Side-chain substitutions in a minibinder against a sigma-70 factor

An arginine stands among the leucines of a target helix, placing a positive charge beside a stretch of aliphatic and aromatic side chains. This surface belongs to a sigma-70 family RNA polymerase sigma factor from Cyclobacteriaceae, possibly to just one domain of it.

Target sequence: MQDLQNSREFENPFSFSKDNGHLADDASIWNLFKSGNESAFIKIYESNFDRLYAYGLRITKDKDLVKDSIQDLFIELRKGRNNLGNTDNIKFYLFKCLKRKIIKESGKWYSNLEDINDNYFFSFNFSHEHHLINRQIDEEQVMKLDLAVKKLSPRKKEVIYYFFYEGLSYQQIQEIMGLENIKSARNLIYKALDFLREVLK

The starting design is a helical minibinder of 75 residues: MRRRFRERARKFAEALRRRLGDSQDDATLGLIFFLFAKFYPEAEDDEEAVQKIVDALSGFLTEEQIEAFREVLRE

Backbone model:
């Protein structure tokens, strides 16, 4: 039914070029899913599982928690599909849902809201994400960047990840990080970059 | 075609390092190489890849740096 529809395109929301019907419109696939199309649901799940798993592991080291949270997320999406809002960015929608779910489940285990607020965890490095492609690009320079990234606060790591790795807009970053306004998102990115510049020279 | 892609990527990275390495901080350079690695394999051509990098860094690159990217593409 939707067997050849755009599995490659869900992996890269920054599709560059082609107008030749190669692109899948997230809004269209989302609407099919909401209307009950099981092939659309399976496509969304299959196209996003690895990305969600990797994302969840940036927020918590508990692999079982991440897997369980993803399963619960998709169960809830499928169960409530008739009442879901619209989206034109499925990756971002799922990131928000998964982050909320993981943080909620972690709070149950810590039983201390101060620990959640004060000791937020986020891990990320640039070189680990692109090892496959780039033996011939200046890997040393990216590895230097990763050493500096390790020294960022969790919130600064998170914003750098969203902006440079995932390509989220300032508005999307403001939403997923719960920032006061779009200016706050931009300022956090600038502060993170300034820190990286100081560490590297 | 992977061999030709790797050779193009190497040449582009060398030219980029040559034009930008003298005037850039290491953090900005690291981000540039990361974004190049991210976008180049999926781009239809070099110009498309550079435009994506420029878009991602538009608030952080000078006009001189942006022009250096475009010059590398035109050879």
């Amino acid at each position: 039914m939707q067997d050849l529809q755009n599995s490659r395109e869900f992996e890269n929301p920054f599709s560059f070029s082609k107008d030749n019907g190669h692109l899948a419109d997230d809004a269209s696939i989302w609407n099919l899913f909401k209307s009950g199309n099981e092939s659309a649901f399976i496509k969304i799940y299959e196209s996003n599982f690895d990305r969600l798993y990797a994302y969840g592991l940036r927020i918590t080291k508990d692999k079982d928690l991440v897997k369980d949270s993803i399963q619960d997320l998709f169960i809830e999406l499928r169960k409530g599909r008739n009442n879901l809002g619209n989206t034109d960015n499925i990756k971002f929608y799922l990131f928000k849902c998964l982050k909320r779910k993981i943080i909620k489940e972690s709070g149950k285990w810590y039983s201390n809201l101060e620990d959640i607020n004060d000791n937020y965890f986020f891990s990320f490095n640039f070189s680990h994400e692109h090892h496959l492609i780039n033996r011939q690009i200046d890997e040393e320079q990216v590895m230097k960047l990763d050493l500096a990234v390790k020294k960022l606060s969790p919130r600064k790591k998170e914003v750098i990840y969203y902006f440079f790795y995932e390509g989220l807009s300032y508005q999307q970053i403001q939403e997923i990080m719960g920032l006061e306004n779009i200016k706050s998102a931009r300022n956090l990115i600038y502060k993170a970059l300034d820190f990286l510049r100081e560490v590297l020279k | 075609m992977r061999r030709r892609f790797r050779e193009r990527a190497r040449k582009f990275a060398e030219a980029l390092r040559r034009r930008l390495g003298d005037s850039q901080d290491d953090a900005t350079l690291g981000l540039i190489f990361f974004l190049f690695a991210k976008f180049y394999p999926e781009a239809e051509d070099d110009e498309e890849a550079v435009q994506k990098i420029v878009d991602a860094l538009s608030g952080f690159l000078t006009e001189e740096q942006i022009e250096a990217f475009r010059e590398v593409l035109r050879e």

Every structure and every verdict on binding here comes from computation, and none from measurement. Each variant is made from the best design so far and compared with it, and all substitutions are in the binder.

1. Taken alone, the Ala27 to Val variant is predicted to bind more tightly than the starting design. At this position in the binder's second helix, both residues rest against the target's Leu196 and Arg197. Valine's two extra methyl groups probably fill the space better, and the substitution is kept.

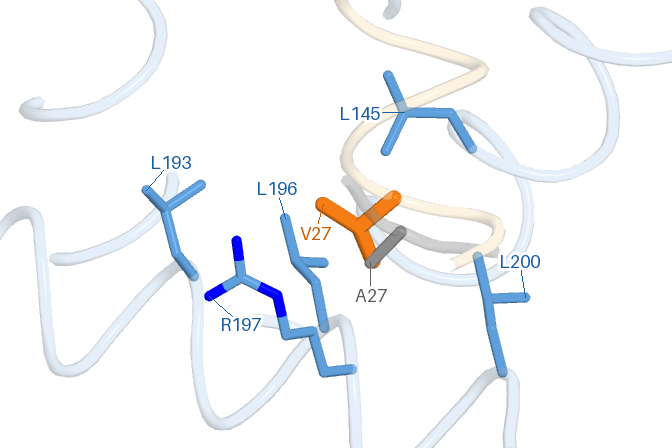
Ala27 to Val near target Leu196 and Arg197, with the old side chain gray, the new one orange and target residues blue. Throughout, dashed lines are the polar contacts of just the one model drawn; the discussion ignores those that don't recur across predictions.

2. After Asp55 to Gly, predicted affinity is about unchanged. Neither residue makes a lasting contact with the target from this spot in the third helix. Binder Val27 picks up target Leu145 without evident benefit, and Asp55 stays.

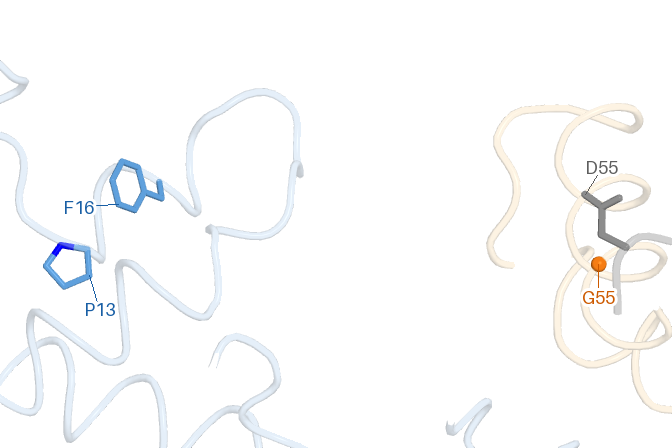
Asp55 to Gly, with target Pro13 and Phe16.

3. The outcome of Asp55 to Asn for modelled binding is essentially no change. The amide also finds no steady partner, although the backbone of binder Gly59 gains a hydrogen bond to target Tyr190. The charge at position 55 seems to matter little, and the variant is set aside.

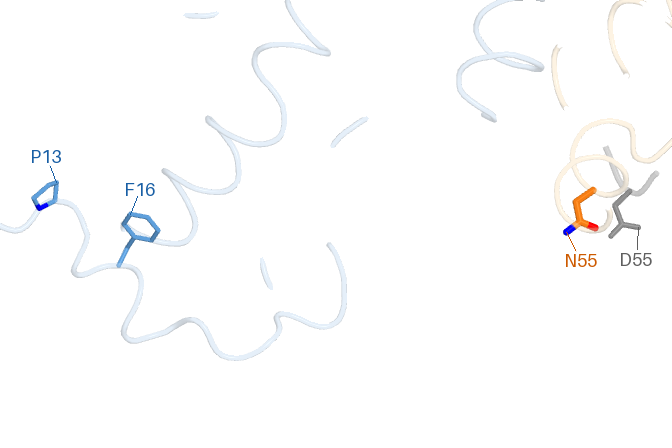
Asp55 to Asn, with target Pro13 and Phe16.

4. Asp25 to Ile is worth a look, because it severely impairs predicted binding. In the loop before the binder's second helix, Asp25 lies against target Arg197 and forms a salt bridge with it. Isoleucine cannot pair with that charge, which may be why the variant cannot be placed reliably on the target. Asp25 stays.

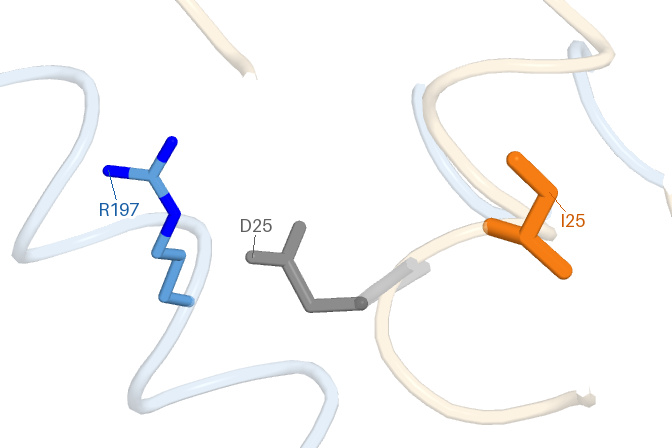
Asp25 to Ile beside target Arg197, with the variant laid onto the earlier design's pose.

5. The Phe60 to Asp change is expected to hurt binding badly. From the loop after the binder's third helix, the ring touches the target's Phe163, Phe164, Ile189, Tyr190 and Leu193. A small carboxylate would leave this hydrophobic patch uncovered and be costly to bury. No convincing complex emerges, so Phe60 is retained.

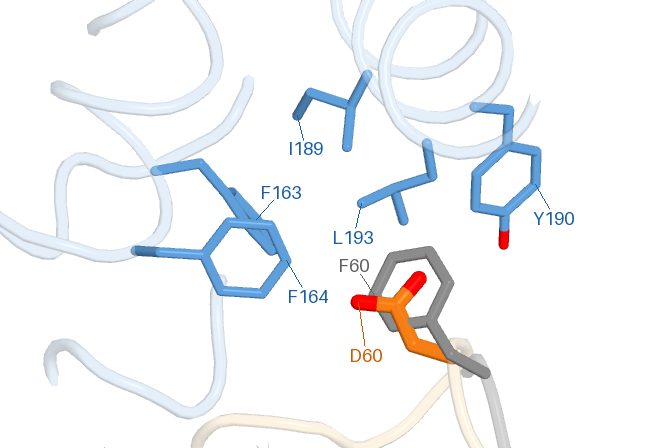
Phe60 to Asp, laid onto the earlier design's pose among target Phe163, Phe164, Ile189, Tyr190 and Leu193.

6. Taken together, Gly30 to Gln and Phe34 to Ile give far weaker predicted binding. In the binder's second helix, Gly30 only grazes the target's Gln141, Val142 and Leu145, while Phe34 meets the target's Phe126 and Tyr165. Glutamine may crowd a close approach, or isoleucine may be a poor stand-in for the ring. The variant has no dependable bound arrangement, the two effects cannot be separated, and both substitutions are dropped.

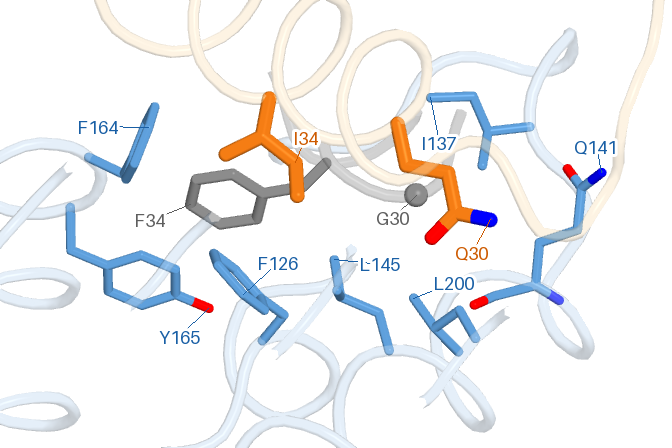
Gly30 to Gln and Phe34 to Ile, with target Phe126, Gln141, Leu145 and Tyr165.

7. After Asp26 to Pro, computed affinity improves. Proline keeps the contact with target Leu200 but gives up the aspartate's salt bridge to target Lys144, and binder Phe33 lets go of target Ile137. These contacts do not explain the gain. Position 26 begins the second helix, where proline is often comfortable and may steady the backbone. Pro26 is carried forward.

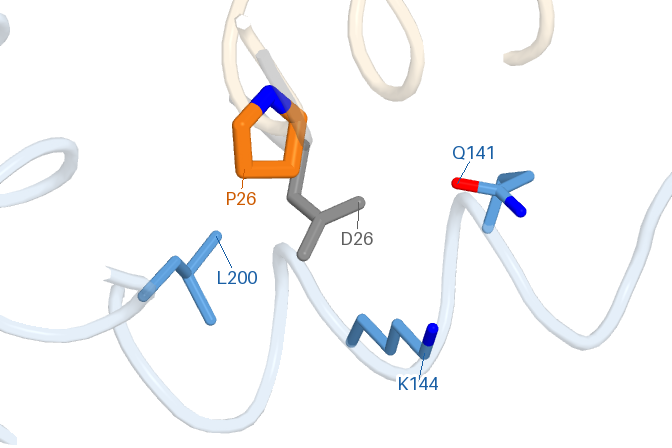
Asp26 to Pro, with target Gln141, Lys144 and Leu200.

8. The outcome of Phe33 to Trp with Phe34 to Pro is a large predicted loss. Binder Phe33 ordinarily meets target Asp138 and Gln141, and its neighbour covers target Phe126, His130 and Tyr165, but the variant's position on the target is uncertain. A proline in mid-helix removes a backbone hydrogen bond and is a plausible cause, though tryptophan's bulk could contribute. Neither is kept.

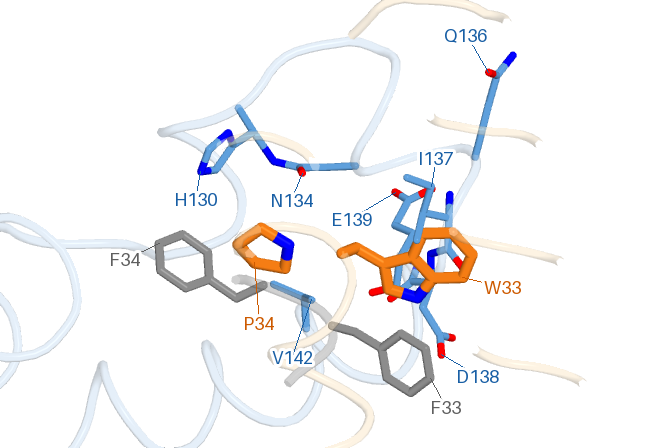
Phe33 to Trp and Phe34 to Pro, laid onto the earlier design's pose near target His130, Ile137 and Asp138.

9. Asp25 to Gln deserves attention, because it sharply impairs modelled binding. Glutamine can form hydrogen bonds, yet like isoleucine it yields no trustworthy complex. Both replacements remove the negative charge facing target Arg197, suggesting that polarity alone cannot replace the salt bridge. Asp25 stays again.

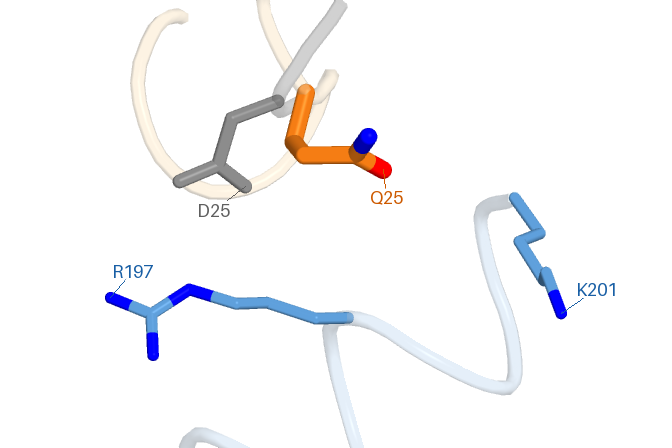
Asp25 to Gln, with target Arg197 and Lys201.

10. The Phe34 to Arg change hurts predicted binding. Arginine still touches target Phe126, but trades the target's His130 and Tyr165 for contact with Val142, a hydrogen bond to Asn134 and a salt bridge with Asp146. The binder shifts, and its Lys38 loses a hydrogen bond to the backbone of target Tyr165. The new polar pairings apparently do not repay the lost aromatic packing, so Phe34 remains.

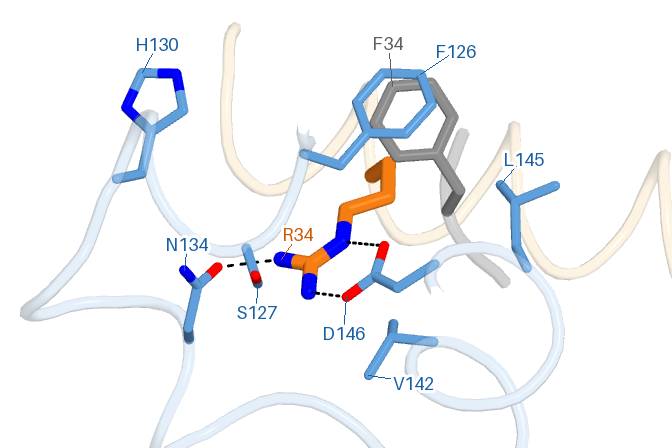
Phe34 to Arg, with target Phe126, Asn134, Val142 and Asp146.

11. Taken as a pair, Ala13 to Arg and Leu61 to Met are predicted to bind the target more tightly than the best design so far. In the binder's first helix, Ala13 touches target Ile137, whereas arginine forms a salt bridge with target Glu139. The binder resettles, bringing its Val27, Phe33 and Phe34 against the target's Leu145, Glu139 and Ile137 respectively, while a few other contacts lapse. Binder loop position 61 has no steady target contact before or after. The salt bridge is an appealing explanation, but neither substitution is tested alone, and both are carried forward.

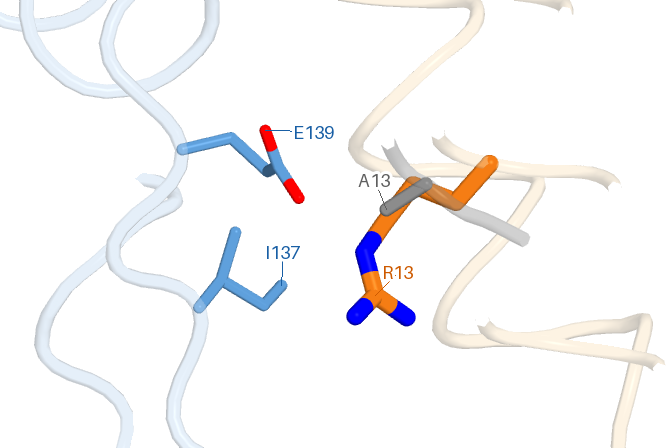
Ala13 to Arg, with target Ile137 and Glu139.

12. After Phe39 to Tyr and Gly59 to Asp, predicted affinity improves. Binder Tyr39, in the second helix, gives up the phenylalanine's contacts with target Phe14 and Phe16. In the binder's loop, Asp59 preserves the backbone hydrogen bond to target Tyr190 and adds a side-chain bond to target Tyr170. Next door, binder Phe60 gains target Tyr170 and Arg186. A better anchored loop may account for the gain, although the substitutions are not separated. Both are kept.

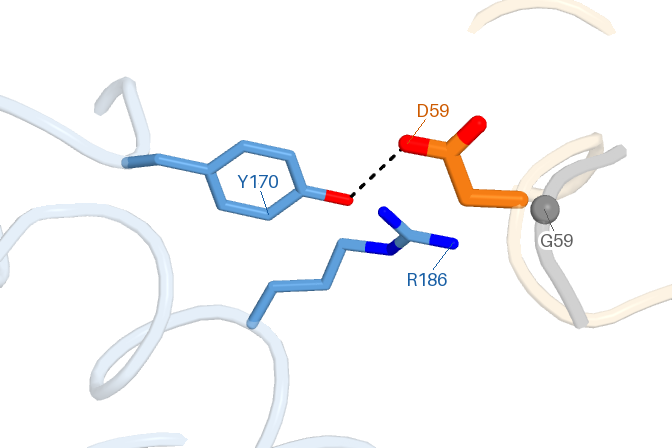
Gly59 to Asp, with target Tyr170 and Arg186.

13. The outcome of Asp59 to Val for modelled binding is a large loss. Valine lies against target Phe163 and Tyr190 and retains the backbone bond, but cannot hydrogen bond to target Tyr170. The binder moves, and its Arg13 and Arg17 both lose their salt bridges with target Glu139. Added hydrophobic contact seems a poor exchange for these polar links, and Asp59 stays.

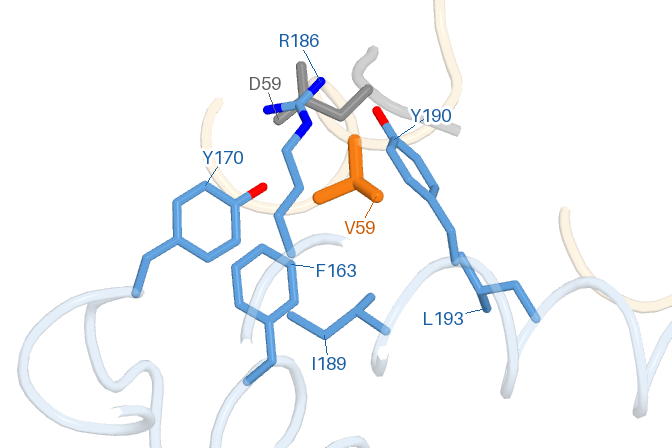
Asp59 to Val, with target Phe163, Tyr170 and Tyr190.

14. Phe33 to Gln with Lys52 to Arg is worth a look, because it impairs predicted binding. The binder's Phe33 ring rests on target Glu139 and Gln141, whereas glutamine bonds to the backbone of target Asp138. Binder Arg13 and Arg17 also leave Glu139 for Asp138. Position 52, in the binder's third helix, has no steady target contact either way, so losing the ring is the likelier cause, though unproven. Both substitutions are dropped.

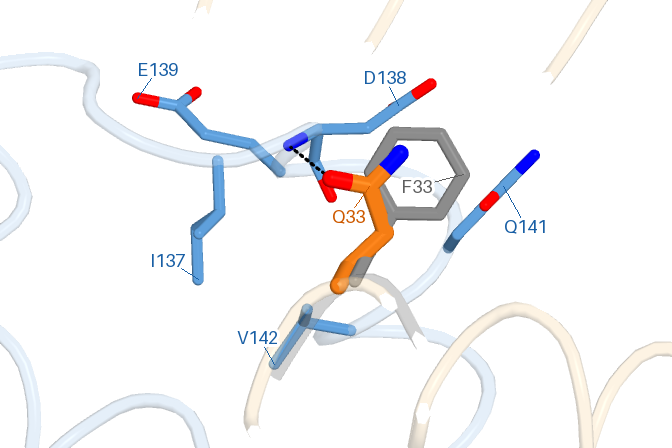
Phe33 to Gln, with target Asp138, Glu139 and Gln141.

15. The Ala37 to Arg change is about neutral for computed binding. This second-helix position swaps contact with target Ile137 for contact with target Leu132 and a salt bridge with target Asp138. The cost of desolvating and ordering a long side chain may cancel the benefit. Ala37 remains.

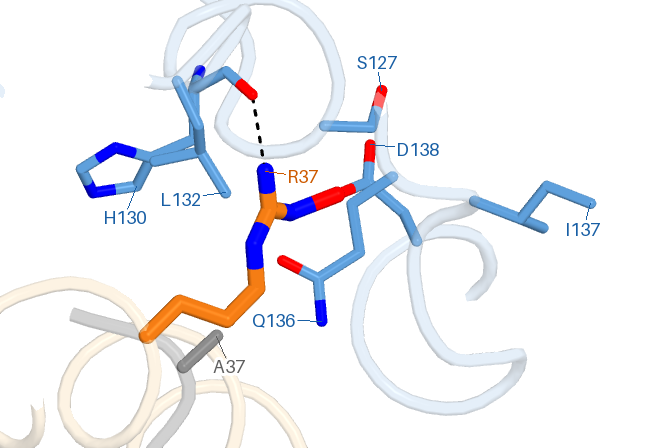
Ala37 to Arg, with target Leu132, Ile137 and Asp138.

16. Taken alone, the Lys11 to Arg variant is expected to bind about as tightly as the best design so far. This first-helix position keeps its positive charge, and neither side chain holds on to the target. Lys11 stays.

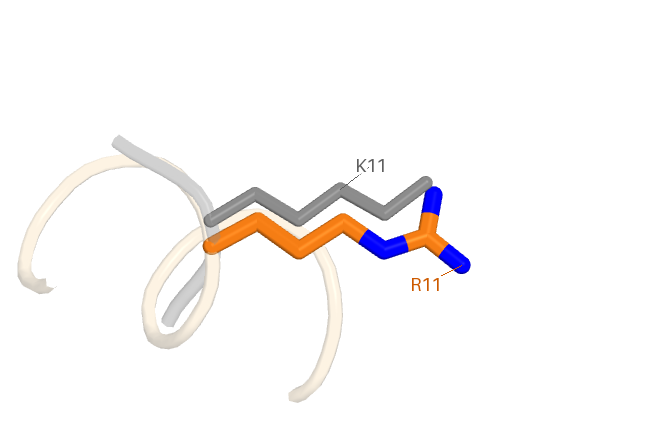
Lys11 to Arg, with no target residue close enough to be drawn.

17. After Phe33 to Leu, predicted affinity is reduced. Leucine still meets target Gln141 but no longer covers target Glu139. Binder Arg17 loses its salt bridge to that glutamate, and binder Phe60 loses target Tyr170. Hydrophobicity alone appears insufficient here, perhaps because the broad ring helps position the glutamate. Phe33 is retained.

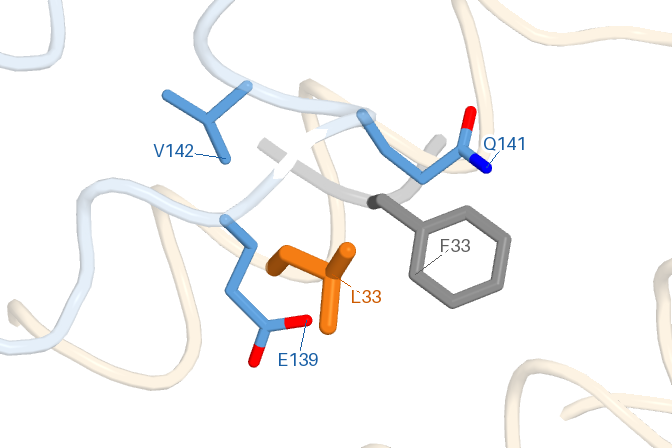
Phe33 to Leu, with target Glu139, Gln141 and Val142.

The best design overall is variant 12, which carries Ala13 to Arg, Asp26 to Pro, Ala27 to Val, Phe39 to Tyr, Gly59 to Asp and Leu61 to Met. It is predicted to bind far better than the starting design, and its interface is modelled with confidence.

Final sequence: MRRRFRERARKFREALRRRLGDSQDPVTLGLIFFLFAKYYPEAEDDEEAVQKIVDALSDFMTEEQIEAFREVLRE

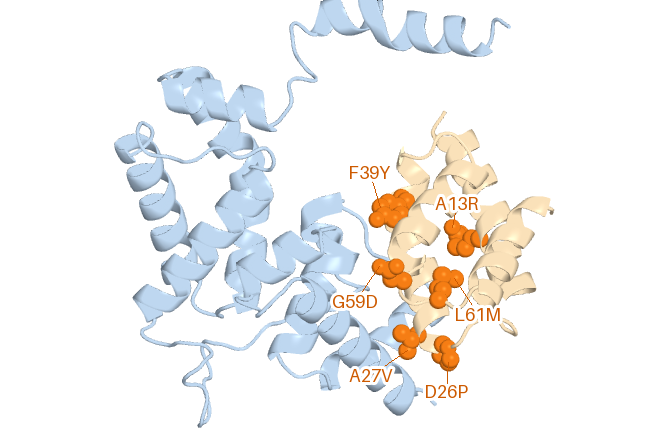
The whole final complex, with the target pale blue, the binder pale orange and side chains that differ from the start as orange spheres.

For this target, the predictions favor a binder with three well-placed phenylalanines: Phe60 on the target patch around Phe163, Ile189, Tyr190 and Leu193, Phe34 against target Phe126 and Tyr165, and Phe33 over target Glu139 and Gln141. At the start of the binder's second helix, they favor proline at 26 and valine at 27, facing the target's leucines.

Around this core, they favor specific polar partners: binder Asp25 for target Arg197, binder Asp59 for target Tyr170, and binder Arg13 and Arg17 for target Glu139, though Arg13 is only introduced alongside Met61. They disfavor neutral replacements at binder position 25, valine at 59, leucine at 33, and charged residues in place of the rings at 34 and 60. Proline in mid-helix and a larger residue at 30 are also suspect, on the weaker evidence of paired substitutions. An extra salt bridge does not by itself improve predicted binding, and it appears a poor trade when it costs an aromatic contact.